Designing a helical minibinder against a Streptomyces sigma factor

The target is an RNA polymerase sigma-70 factor of the ECF subfamily from Streptomyces, a kind of protein that guides RNA polymerase to promoters. The site poses a mixed chemical problem. Greasy side chains from several helices form patches that want to be covered, while arginines, lysines and glutamates sit around them and penalize a careless charge. A binder has to fill the first without offending the second.

Target sequence: MTEVPAPGTAAWFLPAPDRRGHDRTRSRDQDGFEALYTGEMRAVTVFLMNLGASVYEAADAAHEAFLTLLPDKWRELEHPRAWLRTVAYRTYLRQATRLTHPLDSVPDRPGGTCPVDLVLLTEEQTTVLRALGRLSPAEREAMAWKLDGFTHEETARVLGKSPEAVRQAYVRARKRLITLLGLKREAESGE

Starting binder, 63 residues: MRRLSREEQREHLRRLRRAASTEEARDIAEEYREARARSDPDEPPSPPDEMFLSVLDHVVFDD

Modelled complex:
Amino acid sequence: MTEVPAPGTAAWFLPAPDRRGHDRTRSRDQDGFEALYTGEMRAVTVFLMNLGASVYEAADAAHEAFLTLLPDKWRELEHPRAWLRTVAYRTYLRQATRLTHPLDSVPDRPGGTCPVDLVLLTEEQTTVLRALGRLSPAEREAMAWKLDGFTHEETARVLGKSPEAVRQAYVRARKRLITLLGLKREAESGE
Amino acid sequence: MRRLSREEQREHLRRLRRAASTEEARDIAEEYREARARSDPDEPPSPPDEMFLSVLDHVVFDD
């Protein structure tokens, strides 16, 4: 397993060189990586679905992101949760751009997406996923990071945006989701 | 939390859509959160279930 260079790596993800002390690396390597995998693989998959990925796309990109951490890269990251999501998101976008090319063969199925994804999702889950797909990229990003427990400040650092821009995109995303999902109640309250 | 059945998902979304007030919508979402908390911790929700629930909860609760 070789290190994968992180394109456009923000210094925020990498510690100063003196942070690479190995005070517990030999005795806890297996536990540390396995704990990160067990705790984060599902969450990264969900994060990508909140960004509009199908189940297959999300799982595949999450798995690839974890592979970039082997054998020992995970010990070098100061913010491995954010790193995983950043790598997985970039992987998903790269793959999705190629898959949405007009020259892809279109099967006789509705939607033109992978049939496995359509079979795996309930109609209700599909409704939510499609609503997420109606958001702008900035709105989906702000929502997905917020759903995963990151602050607007942390998200801004990851995305290279101001916290104010992230906050405004989140506010718009939430309002759009309320409308798209039919959850608006302003008529009762006189909105 | 055990896997959500299709009928449970349909009922949850239906109840949220028909809620007469923001307060009622929060009560409905909280019922689901409490039921989820009582489920088996060794059986996590599938990623599609979690996407579905987390989006709806967040929109309702606005944290």

Everything below, structures and outcomes alike, is computed by a structural model and likely at best; nothing has been measured.

Two stretches of the binder do most of the work. Helix 1 runs past target residues T122, E124 and Q125 and ends near R185. Helix 3 lies over a greasy strip that includes target V46, M49, V128, L129 and L132, and reaches L177 and I178 at its far end. In each round, one or two swaps are made on the best design so far, the incumbent. A swap is kept only if the model ranks the new design above it.

1. The first round makes the swap Q9R in helix 1. The new design is less likely to bind, by the model, so the starting design remains the incumbent. Binder Q9 hydrogen-bonds to target T122 and packs against target Q125. R9 only grazes T122, E124 and Q125. The arginine brings a positive charge close to the acidic E124 but forms no firm contact with it, and the loss of Q9's better-defined contacts may be part of the cost.

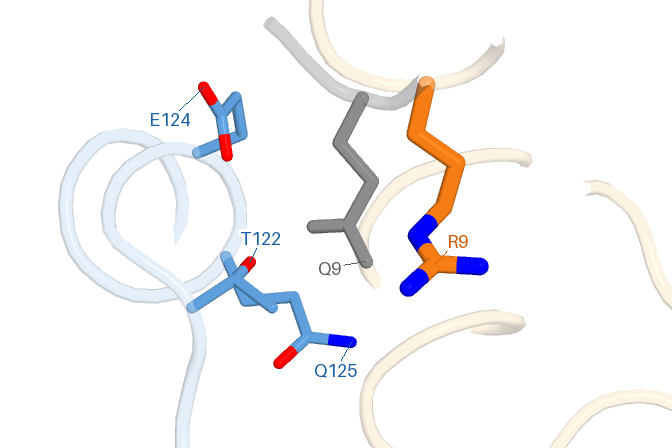
Close-up of Q9R, with the old side chain in gray, the new one in orange and target residues T122, E124 and Q125 in blue. Throughout, dashed lines are the polar contacts of just the one model drawn; the discussion ignores those that don't recur across predictions.

2. Next come two swaps together in helix 3, E50V and L56A. By the model, the pair is far less likely to bind than the incumbent, which stays. Binder E50 packs against target V46, and L56 lightly touches target L181 and L183. With both changed, the model no longer settles on a trustworthy placement, so there are no new contacts to read. Valine should be at ease beside V46, while alanine gives L56's neighbors less to touch, but this round cannot say which swap does the harm.

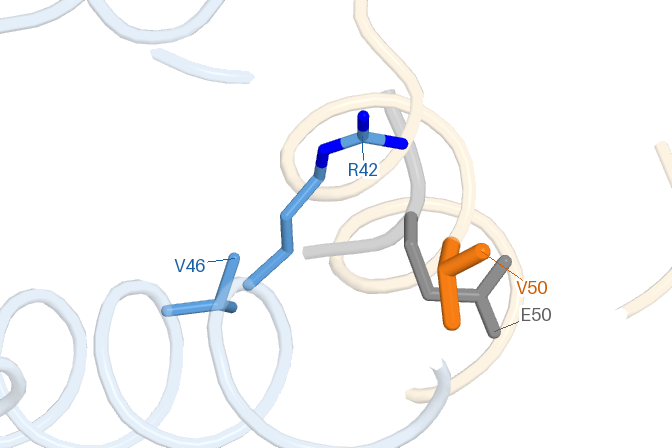
Close-up of E50V, with target residues R42 and V46.

3. The swap here is P47S, at the start of helix 3. It leaves the design far less likely to bind, by the model, and the incumbent is unchanged. Binder P47 packs against target T45 and V46. Serine is smaller and more polar, so it may cover V46 less well, but the model gives no reliable pose for S47 and the contacts cannot confirm this.

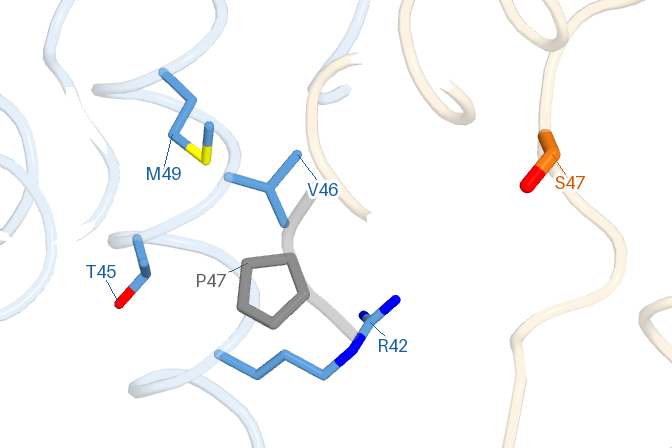
Close-up of P47S, laid onto the earlier design's pose, with target residues R42, T45, V46 and M49.

4. This round makes the swap V59L, near the end of helix 3. The design is more likely to bind, by the model, and becomes the incumbent. Binder V59 packs against target L177 and I178, and its backbone hydrogen-bonds to target R174. L59 keeps all of that and adds packing against R174 and L183, while its neighbor H58 gains contact with target M143. The likely reason is size: leucine is larger than valine and just as greasy, so it covers more of a greasy pocket.

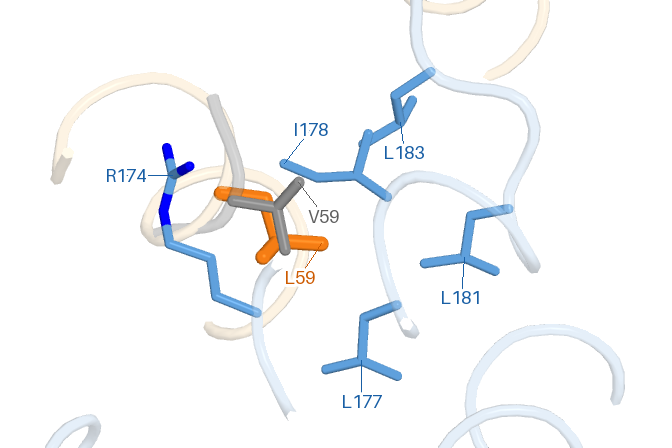
Close-up of V59L, with target residues R174, L177, I178, L181 and L183.

5. H12Y, in helix 1, is the next swap. By the model, the result is more likely to bind than the incumbent and takes its place. Yet neither H12 nor Y12 has a steady contact with the target. Nearby, binder L13 gains packing against target E124, while Q9 loses its hydrogen bond to T122 and its packing against T122 and E124. Those changes do not add up to an obvious gain, so the contacts leave the improvement unexplained.

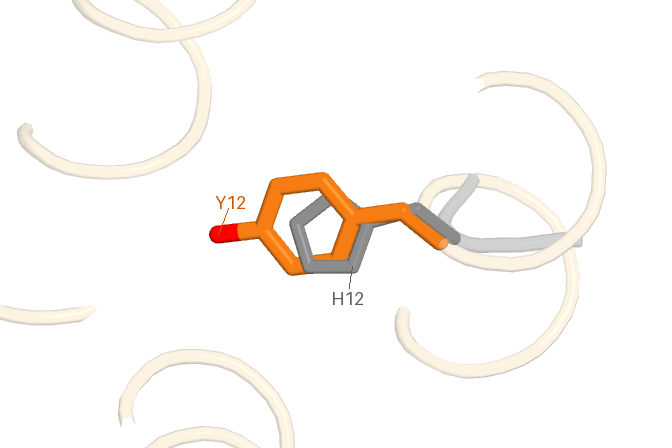
Close-up of H12Y, where no target residue is close enough to be drawn.

6. Two swaps arrive together: L16K in helix 1 and S46A in the loop before helix 3. The model makes this design far less likely to bind, and the incumbent stands. Binder L16 lightly touches target L183 and R185, and S46 lightly touches target R42. No dependable pose survives the change. A lysine would put a positive charge near R185 and a poor partner near L183, which may hurt, though S46A is not separated from it here.

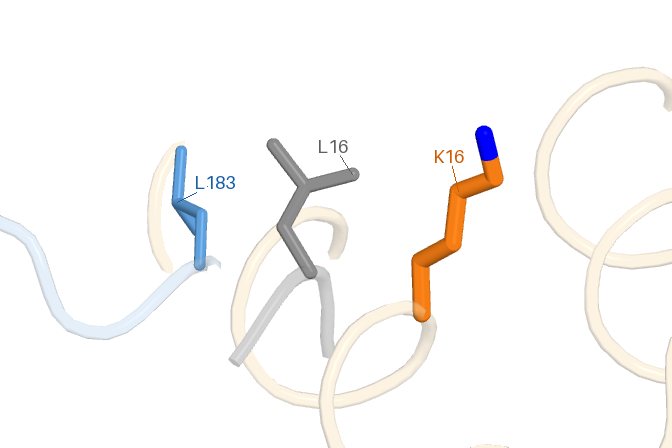
Close-up of L16K, laid onto the earlier design's pose, with target residue L183.

7. Now L16A is made alone. It too is far less likely to bind than the incumbent, by the model, and is not carried forward. A16 keeps only a light touch on target L183 and loses the one on R185. Binder R17 gains packing against L183, M51 against M49 and L59 against I178, while Q9 loses its hydrogen bond to Q125. The gains do not make up for the swap. Alanine is greasy but small, so the position probably needs leucine's bulk, even though L16's own contacts look modest.

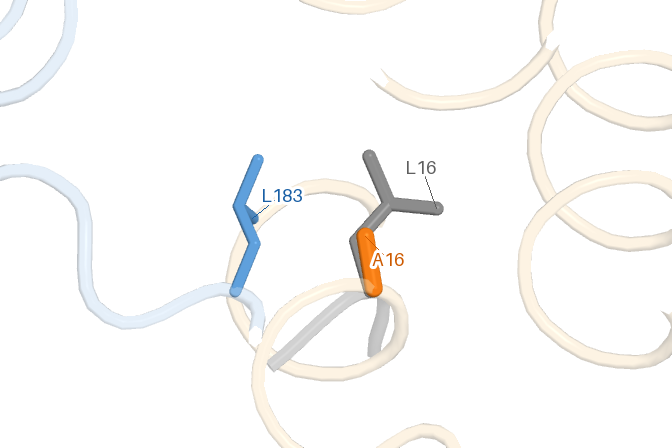
Close-up of L16A, with target residue L183.

8. In the loop after helix 1, the swap is A19P. The design is less likely to bind, by the model, so the incumbent holds its place. Both A19 and P19 just brush target R185. Elsewhere, binder R6 gains salt bridges with target E123 and E124, and Q9 exchanges its hydrogen bond to Q125 for one to T122. On paper that looks like a gain, so the contacts do not explain the result. Proline's stiffness may strain the loop, but nothing here shows it.

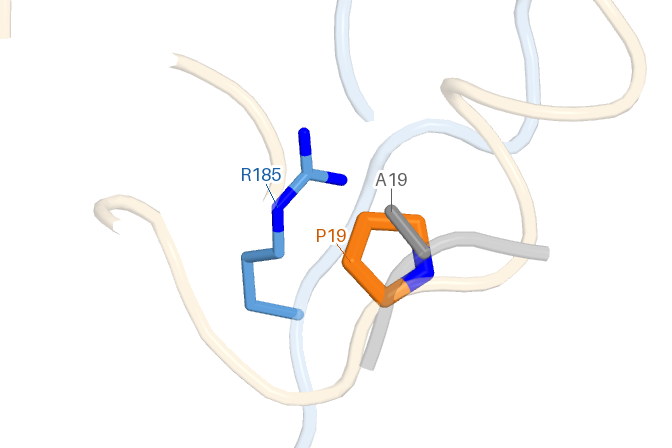
Close-up of A19P, with target residue R185.

9. The swap M51D falls in the middle of helix 3. It makes the design far less likely to bind, by the model, and the incumbent stays. Binder M51 packs against target Q125, V128 and L129. With D51, the model finds no placement it can trust. The probable reason is charge: aspartate is short and negative, a poor match for the greasy V128 and L129.

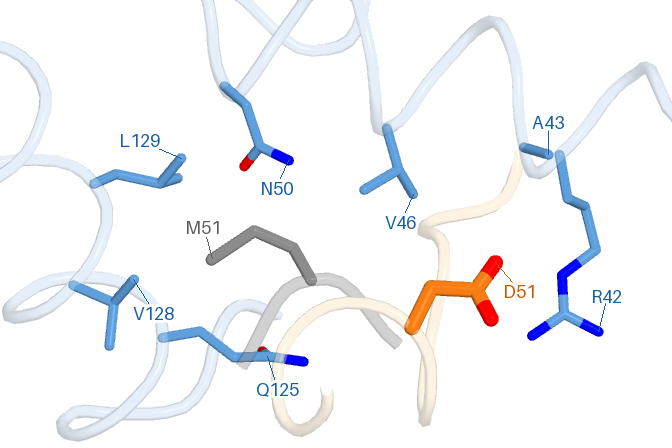
Close-up of M51D, with target residues R42, A43, V46, N50, Q125, V128 and L129.

10. T22S, at helix 2, and P47A, in helix 3, are swapped together. The design is about as likely to bind as the incumbent, by the model, and the incumbent is retained. Binder T22 hydrogen-bonds to target E188; S22 loses that bond and only grazes R185. A47 still packs against target T45, as P47 does. The preserved contact at 47 fits a neutral result, but two swaps at once could also offset each other.

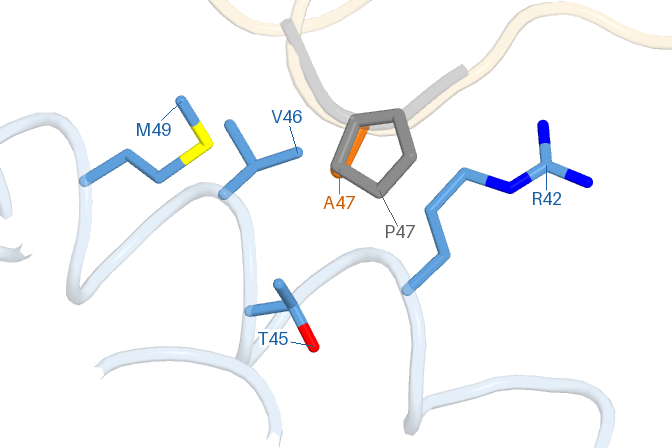
Close-up of P47A, with target residues R42, T45, V46 and M49.

11. This round pairs E50L with L53Y, both in helix 3. Together they are more likely to bind than the incumbent, by the model, and the new design replaces it. In the incumbent, binder E50 packs against target R42 and V46 and makes a salt bridge with R42. L50 gives up the bridge and keeps the packing against V46, where a greasy side chain is a natural partner. Neither L53 nor Y53 has a steady contact with the target. The two swaps are not tested apart, so the credit cannot be divided.

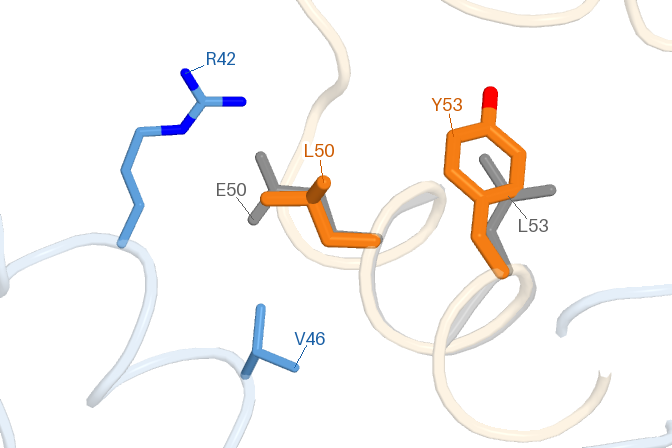
Close-up of E50L and L53Y, with target residues R42 and V46.

12. Position 47 returns with the swap P47I. By the model, it is about as likely to bind as the incumbent, which is kept. Binder P47 packs against target T45; I47 reaches R42, T45, V46 and M49. Meanwhile binder P48 loses its packing against M49, so the new contact may partly replace an old one.

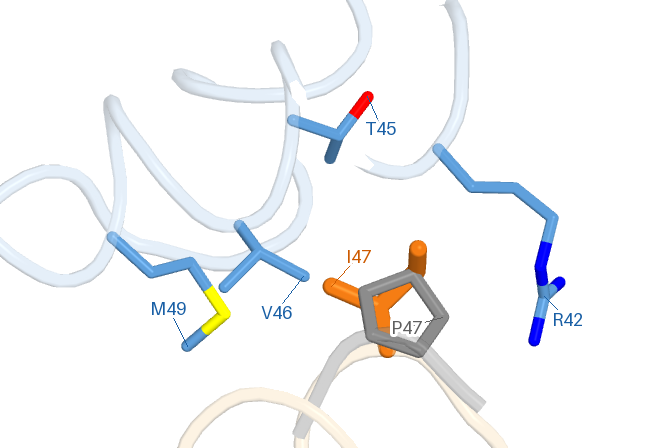
Close-up of P47I, with target residues R42, T45, V46 and M49.

13. P47N puts a polar side chain at the same place. Again the design is about as likely to bind, by the model, and the incumbent continues. N47 hydrogen-bonds to target R42 and packs against T45 and V46, but binder T22 loses its hydrogen bond to E188. Gain and loss may roughly cancel.

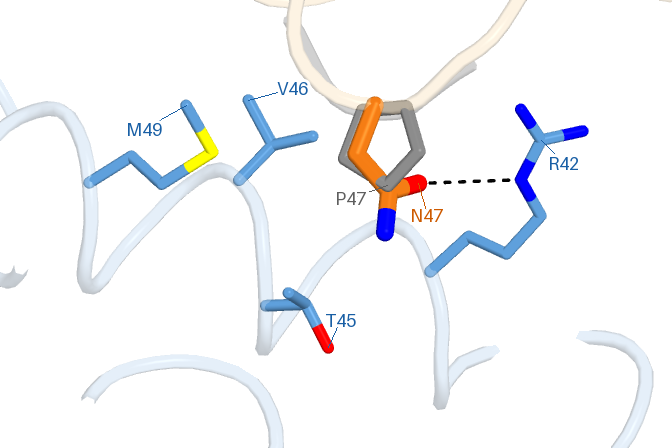
Close-up of P47N, with target residues R42, T45, V46 and M49.

14. At position 51 the swap is M51S. The design is far less likely to bind than the incumbent, by the model, and is dropped. S51 hydrogen-bonds to target N50 but gives up M51's packing against Q125, V128 and L129. Several neighbors shift as well: Q9 loses its bond to Q125, and L13 its packing against E124. Serine carries no charge, so charge alone cannot be what matters here; a small polar side chain probably leaves the greasy patch uncovered.

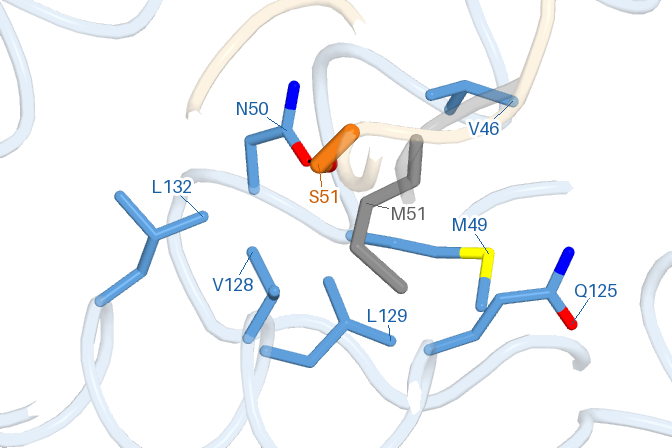
Close-up of M51S, with target residues V46, M49, N50, Q125, V128, L129 and L132.

15. S21L, in the loop after helix 1, and L56K, in helix 3, are swapped together. The pair is far less likely to bind, by the model, and the incumbent remains. Binder S21 hydrogen-bonds to target R185 through its backbone, and L56 lightly touches target L181 and L183. No reliable pose remains. A charged lysine beside two leucines is a plausible fault, but S21L may share the blame.

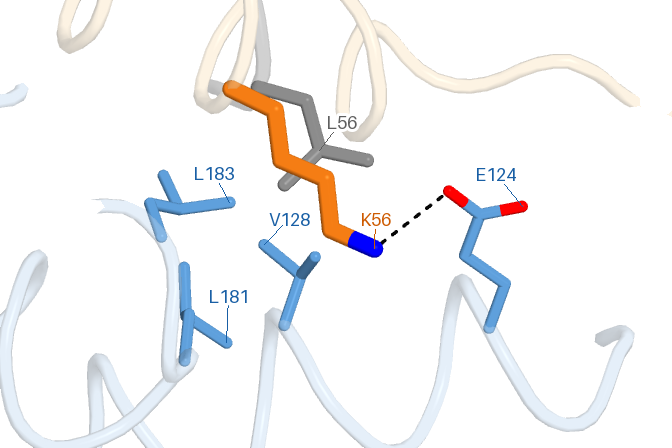
Close-up of L56K, with target residues E124, V128, L181 and L183.

The best design overall is therefore the incumbent from round 11, which carries H12Y, E50L, L53Y and V59L. By the model, it is far more likely to bind than the starting design.

Best design: MRRLSREEQREYLRRLRRAASTEEARDIAEEYREARARSDPDEPPSPPDLMFYSVLDHLVFDD

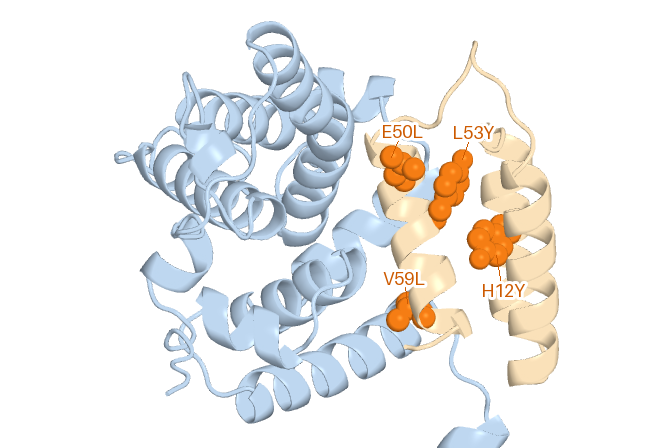
The whole complex, with the target in pale blue, the binder in pale orange and the side chains that differ from the start as orange spheres.

What does this target want from a binder? The predictions favor a greasy face on helix 3. Position 51 needs a long, greasy side chain such as methionine over target V128 and L129; both aspartate and serine fail badly there. Position 59 favors leucine over valine, beside L177 and L183. Leucine at 50 suits V46, though its benefit is tied to L53Y.

On helix 1, position 16 calls for leucine: alanine alone is costly, and lysine fails in company with S46A. Position 9 favors neutral glutamine over arginine, and position 12 favors tyrosine over histidine for reasons the contacts do not show. Proline at 19 is best avoided.

Two positions call for caution. Leucine at 56 is best left alone, since both designs that lose it do far worse, though each carries a second swap. Position 47 depends on context: serine does badly in the starting design, while isoleucine and asparagine, and alanine alongside T22S, are roughly neutral in later ones. The predictions do not show whether serine would now be tolerated.

The general lesson is to cover the greasy patches with side chains of enough size, and to keep charge and small polar groups out of them. A new hydrogen bond or salt bridge does not by itself make up for a lost greasy contact.